The target is a cysteine proteinase inhibitor from Sesamum.

Target sequence: MCISKIGGAPYPVEVTPEINDLGRFAVDEYNKKENTLLEFKEVYSAEKQLVNGFNYFLTLEAANEGKNNLYEATVFVTWEDNAKQLTAFKIVKARPGDIYPVEIDLGRFVVEEHNK

Starting binder sequence: QAKPRSKEEQFEAMMDNYEEIVQQYARGNMSDESFRMLQKLMDKKMRRKFPRRRVRRFLRLKRLLRRKLLQ

Predicted structure:
């Protein structure tokens, strides 16, 4: 929150079944919030960051209408009770040659700006 | 859906998470200031969520763990 600089540096963690569960949670929460139908596939990598709780930064694959895309998700987990919250979700890379989505209110995809 | 944790499981999680904070600090992944501030924030959360008897136990175990891990 207002103390965003408190914490450790993010560090890589193994993709365990618990980490895959976090990835599935992130996709399920994104789908509920944005009324989408992404299909979770797998977590490729994960980093953990000690804050006032834990941030998990996940790189994951999910299918959007049969097309696999790479996403970055941030899931916050509390220290004491394993409550989880999706705090960020964005597409990392559209396939080459695809028309990049414009920002829309419903699904606010922030495509890593190709023309940046 | 996530399954709710019991009070005992929440307390155990706090201890496990404190241990990880100490380990990351010992590995150089955390500044002195962050280490001190995270400990203060964790203590505040303990005082808000648990009765004073459990908080005292937590603080005692925390001190022993620091000696074990940071020697």
């Amino acid at each position: 929150m207002c103390i965003s600089k408190i914490g450790g540096a993010p560090y890589p963690v193994e993709v365990t079944p618990e980490i895959n569960d976090l990835g599935r949670f992130a996709v399920d929460e994104y789908n509920k919030k944005e009324n989408t139908l992404l299909e979770f596939k797998e977590v490729y990598s994960a980093e953990k960051q000690l804050v006032n709780g834990f941030n998990y930064f996940l790189t994951l694959e999910a299918a959007n209408e049969g097309k696999n895309n790479l996403y970055e998700a941030t899931v916050f987990v509390t220290w004491e009770d394993n409550a989880k919250q999706l705090t960020a979700f964005k597409i990392v890379k559209a396939r080459p040659g695809d028309i990049y989505p414009v920002e829309i209110d419903l699904g606010r995809f922030v495509v890593e700006e190709h023309n940046k | 859906q996530a399954k709710p944790r019991s009070k005992e499981e929440q307390f155990e999680a706090m201890m496990d998470n404190y241990e990880e904070i100490v380990q990351q600090y010992a590995r150089g992944n955390m500044s002195d200031e962050s280490f001190r501030m995270l400990q203060k924030l964790m203590d505040k959360k303990m005082r808000r969520k648990f009765p004073r008897r459990r908080v005292r136990r937590f603080l005692r175990l925390k001190r022993l763990l620091r000696r074990k891990l940071l020697q």

All structures and binding changes described here are a computational model's predictions, not experimental observations.

Problem: What does the replacement M42L do in the binder's second helix?

Solution: It is predicted to leave binding about the same. Leucine rests against target W79 as methionine does, so one aliphatic side chain seems to stand in for the other. The starting design remains the template, the best design so far, on which each trial builds.

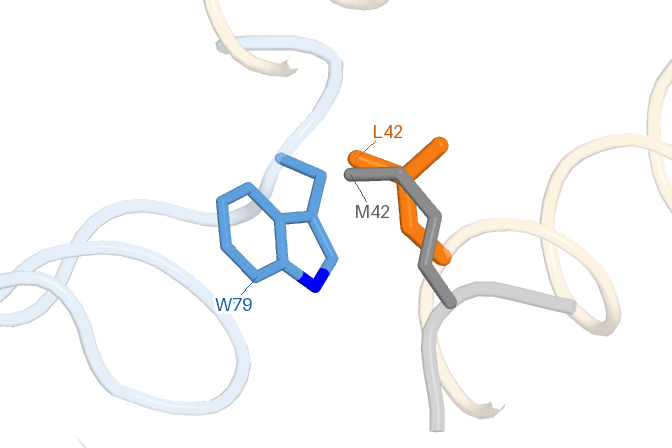
M42L beside target W79, with the old side chain in gray, the new one in orange and target residues in blue. Here and below, any dashes link polar atoms that lie close in one sampled model; the text counts only contacts that most of the models share.

Problem: How does the binder respond to R5K/Q24R/K45E?

Solution: The combination is predicted to impair binding severely and is dropped. In the template, R5 touches target D81 and N82, Q24 lies against target Y11 and L50, and K45 forms a salt bridge with target E80. The variant has no reliable pose. Putting a glutamate opposite E80 could turn attraction into repulsion, but the three effects cannot be separated.

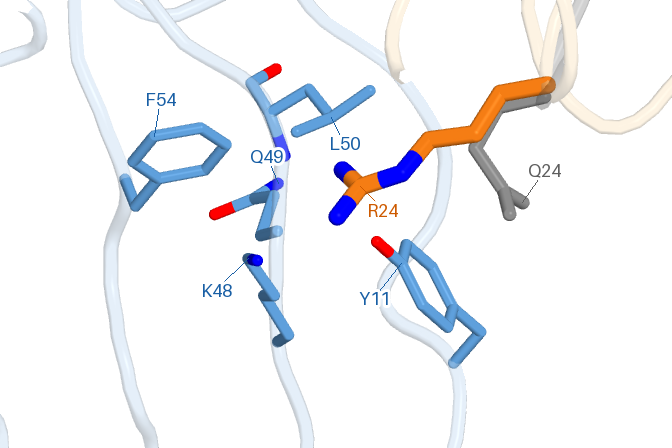
Q24R laid onto the template's pose, near target Y11, K48, Q49, L50 and F54.

Problem: What follows from Q10E/I21K/Q24R, all in the first helix?

Solution: Predicted binding is again greatly impaired, and the template stays. The model cannot place this variant with confidence. Binder Q10 normally touches target E80, where another acid may be unwelcome, while I21 covers target L50 and W79, a greasy surface ill suited to lysine. Q24R could contribute too.

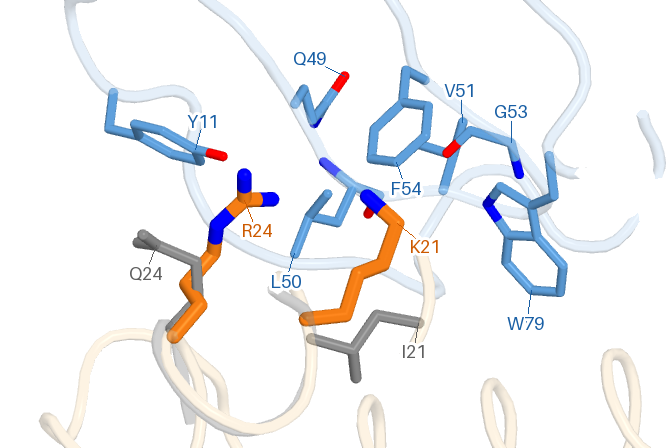
I21K and Q24R laid onto the template's pose, with target residues including Y11, L50, F54 and W79.

Problem: What is the effect of Q24E/M37E/L38R?

Solution: These replacements are predicted to impair binding sharply, and none is kept. In the template, M37 and L38 both meet target I6, and L38 also reaches target L50 and V51. Burying charges against such hydrocarbon side chains is usually costly, which may be why no dependable pose emerges. Position 24 changes as well, so the blame cannot be assigned.

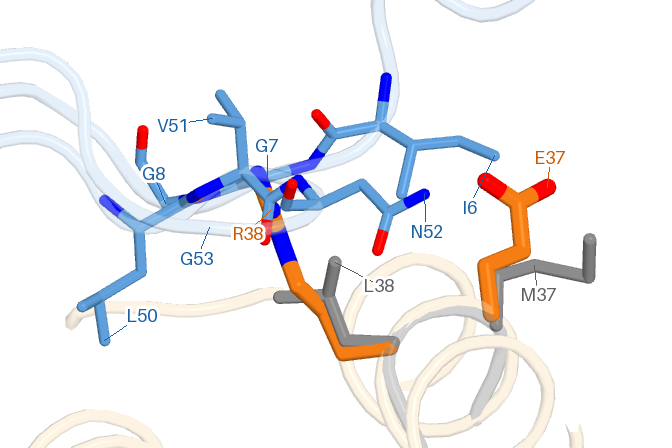
L38R and M37E laid onto the template's pose, with target residues including I6, L50 and V51.

Problem: What happens with Q24M alone?

Solution: The model predicts that it impairs binding greatly, so glutamine stays. Methionine might seem a natural partner for target Y11 and L50, yet the variant's placement becomes uncertain. The contacts of Q24 do not explain this sensitivity. They do show where it sits, and this result raises the possibility that position 24 contributes to the three preceding losses.

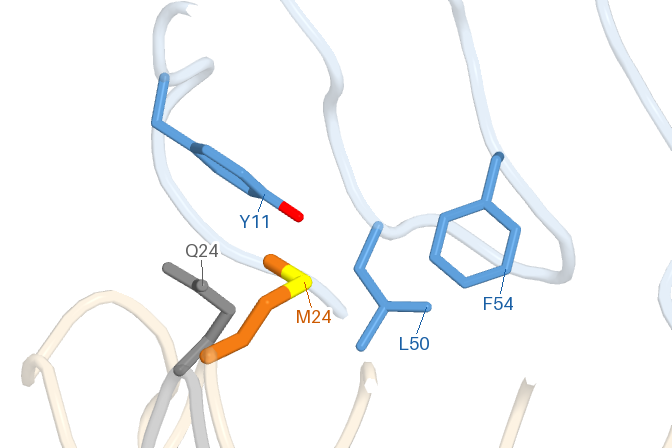
Q24M near target Y11, L50 and F54.

Problem: How does N17L fare in the first helix?

Solution: It is predicted to impair binding and is set aside. Binder N17 lies against target F54 and W79 and hydrogen bonds to the W79 backbone. Leucine is similar in size but its side chain cannot make that bond. With no trustworthy pose for the variant, the loss of this anchor is a likely explanation, though an inferred one.

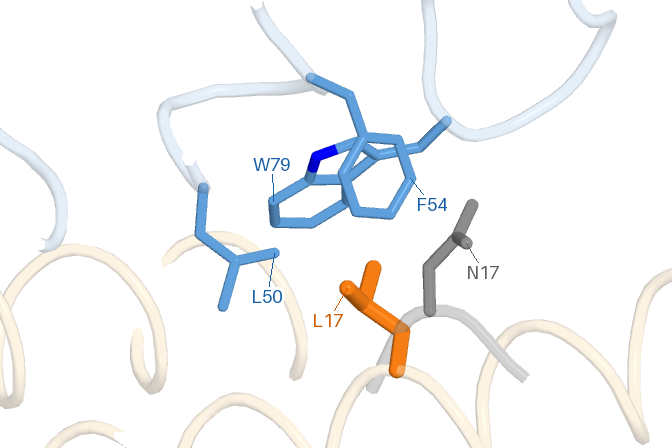
N17L beside target L50, F54 and W79.

Problem: What does the charge reversal R5D do in the binder's opening loop?

Solution: Predicted binding is essentially unchanged, and the template stands. Arginine touches target D81 and N82, whereas aspartate keeps no steady contact. The arginine apparently adds little overall, even beside an acidic loop.

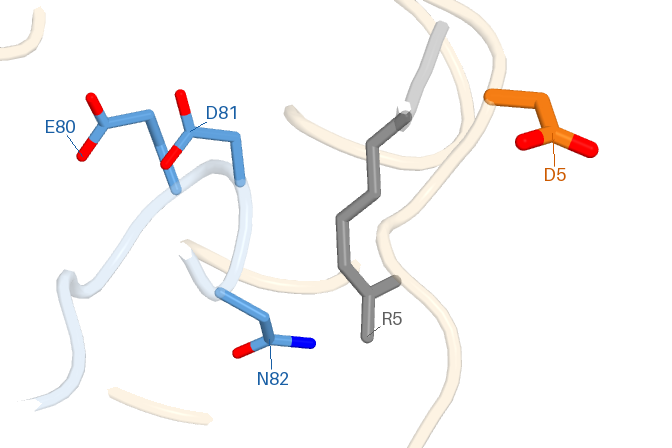
R5D near target E80, D81 and N82.

Problem: What comes of the larger side chain in A13L?

Solution: It makes no clear difference to predicted binding and is not adopted. Alanine touches target E80, and leucine extends that reach to D81 and N82. Elsewhere, binder L41 picks up target W79 while L38 lets go of target I6, so gains and losses may cancel.

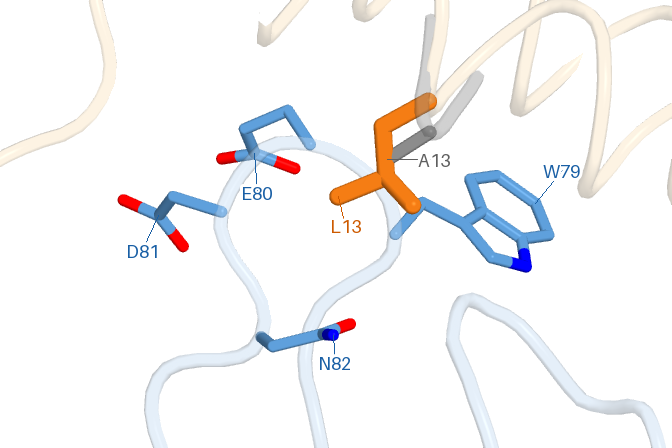
A13L beside target W79, E80, D81 and N82.

Problem: How does M42F compare with the template?

Solution: It is predicted to improve binding and becomes the new template. The partner is still target W79, but a flat phenyl ring plausibly fits the tryptophan better than methionine or leucine does. Binder L41 also gains W79 and Q10 gains target N82, while M30 loses target G8 and L38 loses target L50.

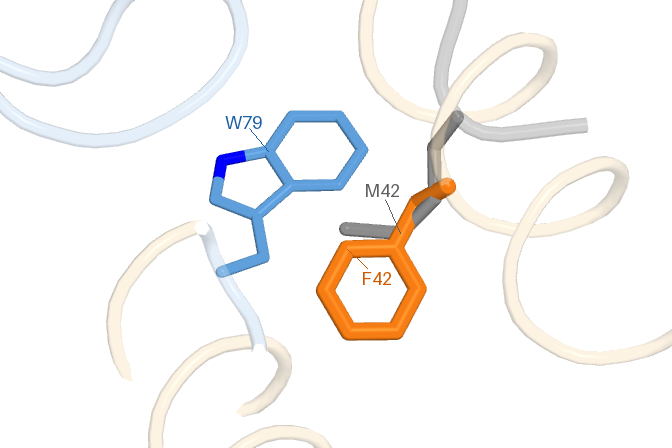
M42F against target W79.

Problem: What does A13S do on the template carrying F42?

Solution: Binding is predicted to hold about level, so alanine stays. Serine touches target E80 just as alanine does, and its hydroxyl finds no hydrogen bond to the target. Binder K45 takes up contact with target W79 as L41 gives it up, with no evident net benefit.

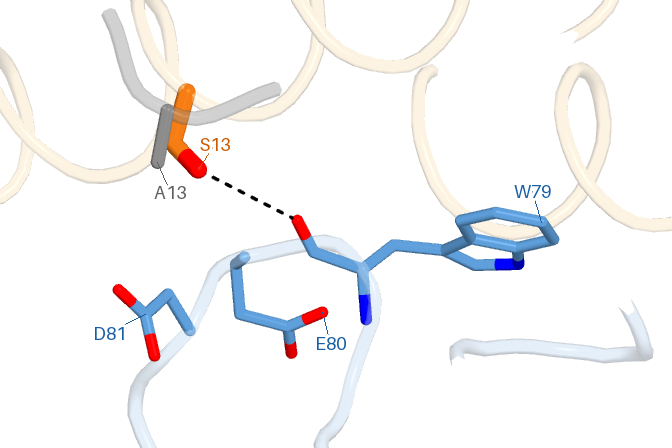
A13S near target W79, E80 and D81.

Problem: What is the result of R5M?

Solution: This replacement is predicted to improve binding and joins the template. Beforehand, R5 makes a salt bridge with target D81 and a hydrogen bond to its backbone; methionine simply leans on D81. Binder M30 regains target G8 and L38 regains target L50, while Q10 leaves target E80 and N82, and K49 loses its salt bridge to E80. Exposed charge pairs compete with water, so giving them up may cost little. Since aspartate brought no gain here, nonpolar contact may matter more than merely removing arginine.

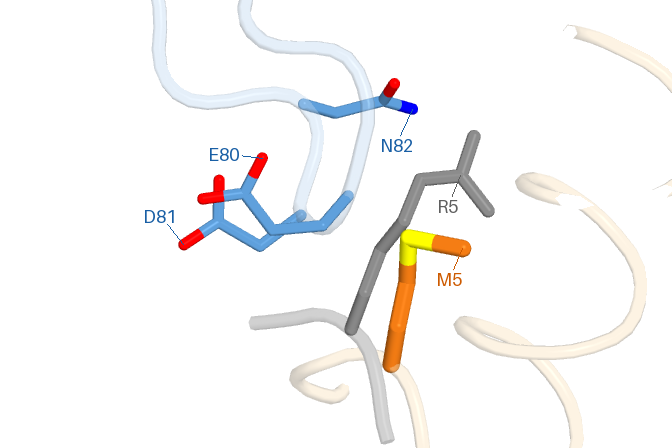
R5M beside target E80, D81 and N82.

Problem: What happens when F42Y adds a hydroxyl to the ring?

Solution: A large impairment of binding is predicted, and phenylalanine is retained. Tyrosine still meets target W79, though binder L38 slips off target L50. The hydroxyl may crowd the site or be buried without a partner, but the contacts alone do not account for so large an effect.

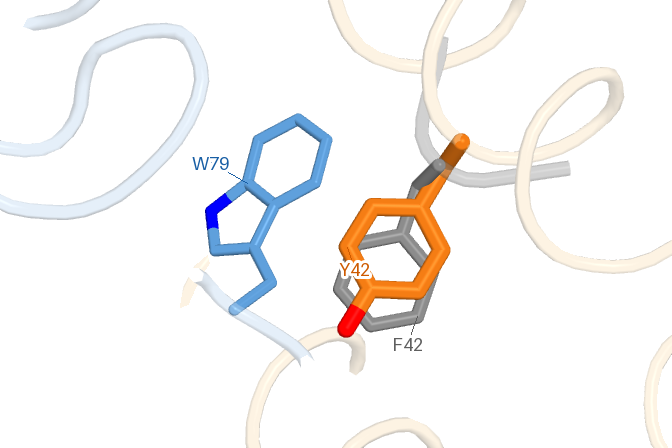
F42Y against target W79.

Problem: How does A13L fare now that the template carries M5 and F42?

Solution: This time it is predicted to improve binding, and it is carried forward. Here alanine has no stable contact, whereas leucine reaches target D81. Binder Q10 also gains D81, although M30 loses target G8. Leucine may be filling space opened by the intervening changes. A replacement that is neutral on one template can count on another.

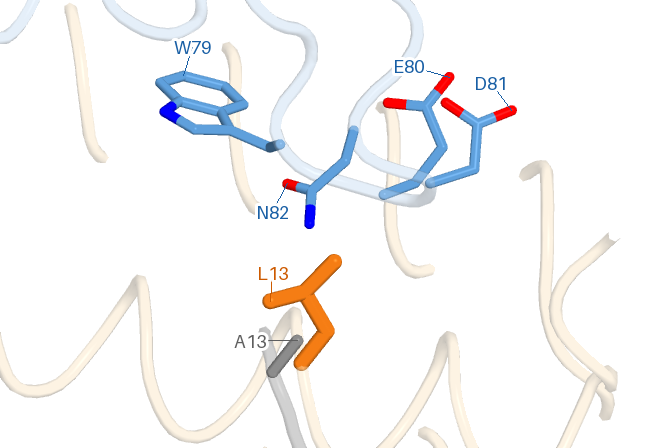
A13L beside target W79, E80, D81 and N82.

Problem: What does the branched side chain of F42I do?

Solution: It is predicted to impair binding heavily, so the template is unchanged. Isoleucine still touches target W79, but binder M14 and L41 both lose that tryptophan, and K45 no longer packs against target E80, although L13 gains it. Phenylalanine seems to support a cluster around W79 that the smaller, beta-branched residue cannot maintain.

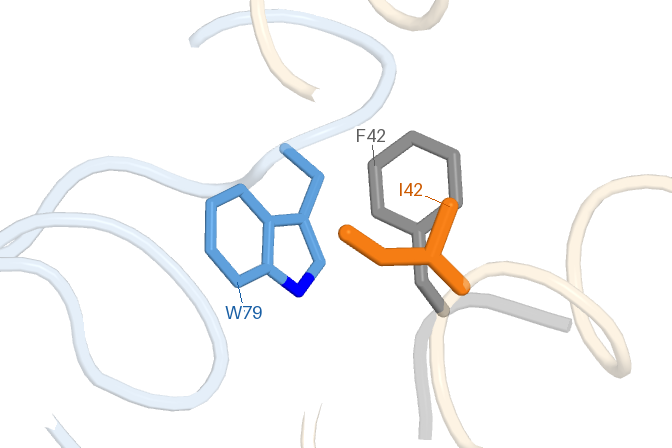
F42I against target W79.

Problem: What is the effect of shortening an acid with E20D?

Solution: Predicted binding is strongly impaired, and glutamate stays. Binder E20 both hydrogen bonds to target Y11 and forms a salt bridge with target K48. Aspartate keeps the salt bridge but loses the hydrogen bond, and a new contact between L13 and target E80 does not compensate. Reach appears to matter here as well as charge.

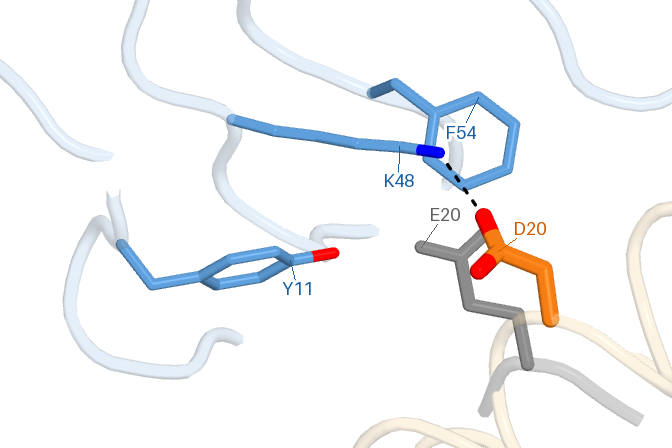
E20D near target Y11, K48 and F54.

Problem: How does the binder take L13V/M14F/E20L?

Solution: The trio is predicted to impair binding drastically and is discarded. No convincing pose is found. Leucine at position 20 cannot form glutamate's bonds to target Y11 and K48, which fits the previous trial. However, the contacts of L13 with target D81 and of M14 with target W79 and E80 may also be disturbed.

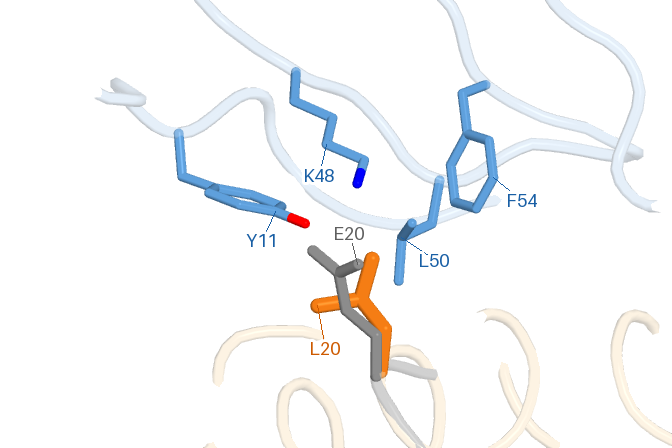
E20L laid onto the template's pose, near target Y11, K48, L50 and F54.

Problem: What does Q10A/L13Q/M30F bring?

Solution: It is predicted to impair binding substantially, and the template holds. Q10 and L13 give up their packing on the target's acidic loop, with A10 only grazing target E80 and Q13 only brushing W79. F30 adds target G7 and G8 to methionine's contact with L50. Meanwhile, binder N29 loses its backbone hydrogen bond to target A9, and S34 loses its hold on the G7 backbone. The ring may push that loop aside, though this trial does not isolate it.

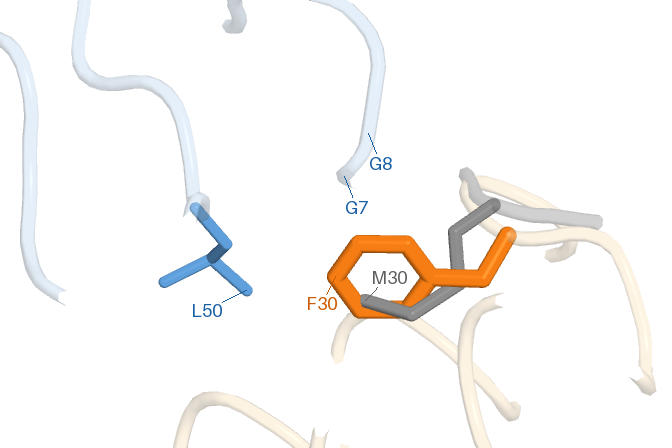
M30F beside target G7, G8 and L50.

Problem: What is the outcome of M14Y/N17W/F42I?

Solution: The model predicts greatly impaired binding, so these replacements are left behind. Y14 keeps methionine's contacts with target W79 and E80, and I42 still touches W79. W17 spreads over target L50, N52, G53, F54 and W79 but lacks asparagine's backbone hydrogen bond, while binder I21 loses W79 and L38 loses target V51. Wider coverage need not mean a better fit. Since F42I is very damaging alone, the effects of the two aromatics remain unclear.

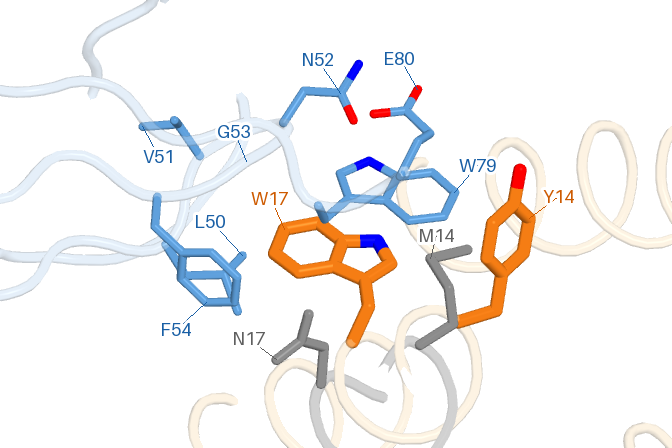
N17W and M14Y, with target residues including L50, F54, W79 and E80.

Problem: What do the three leucines of I21L/K49L/R54L do?

Solution: Together they are predicted to improve binding, and all enter the template. L21 keeps target L50 but releases W79, L49 touches target E80 as lysine did, and binder position 54, in the third helix, has no lasting target contact either way. Binder L13 gains E80 and M30 regains target G8, while L38 and L41 lose W79. These shifts offer no clear explanation, and no single leucine can be credited.

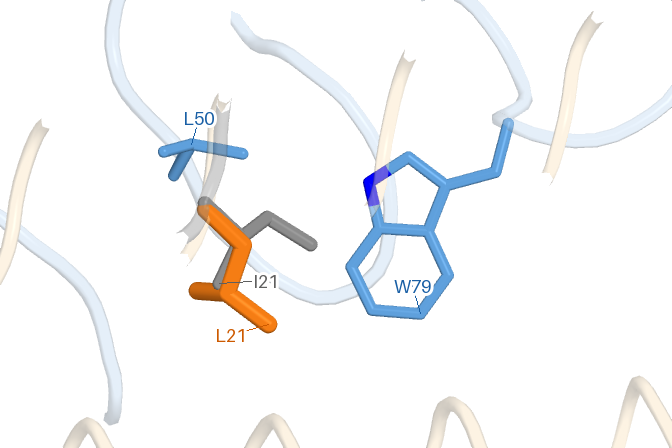
I21L beside target L50 and W79.

The best design overall carries R5M/A13L/I21L/M42F/K49L/R54L. It is predicted to bind far better than the starting design, with a confidently modelled interface.

Final binder sequence: QAKPMSKEEQFELMMDNYEELVQQYARGNMSDESFRMLQKLFDKKMRRLFPRRLVRRFLRLKRLLRRKLLQ

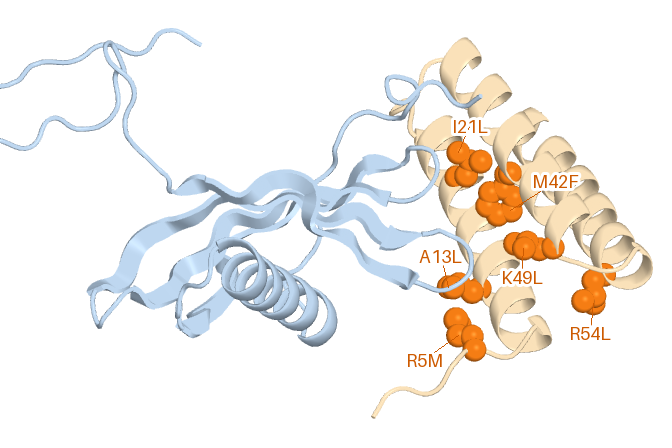
The final complex, with the target in pale blue, the binder in pale orange and the side chains that differ from the start as orange spheres.

For this target, the predictions favor a closely fitted hydrophobic center. Binder position 42 does best with phenylalanine against target W79, accompanied by M14. Binder L21, M30, M37 and L38 cover the nonpolar surface formed by target I6, L50 and V51. Beside the target's acidic E80 and D81, the predictions favor methionine at position 5 and, in the later template, leucine at position 13, while binder K45 keeps its salt bridge to E80.

Around that center, they favor precisely placed polar groups: asparagine at 17 for the target W79 backbone, glutamate at 20 for target Y11 and K48, and glutamine at 24 against target Y11 and L50. The best design also preserves the hydrogen bonds from binder N29 and S34 to the backbone of target A9 and G7.

The clearest things to avoid are tyrosine or isoleucine at 42, aspartate at 20, methionine at 24 and leucine at 17. Charges at 21, 37 or 38 and bulky rings at 14, 17 or 30 also look unfavorable, though they appear only in combinations. Throughout, the predictions reward the shape and reach of a side chain more consistently than the extent of surface it touches.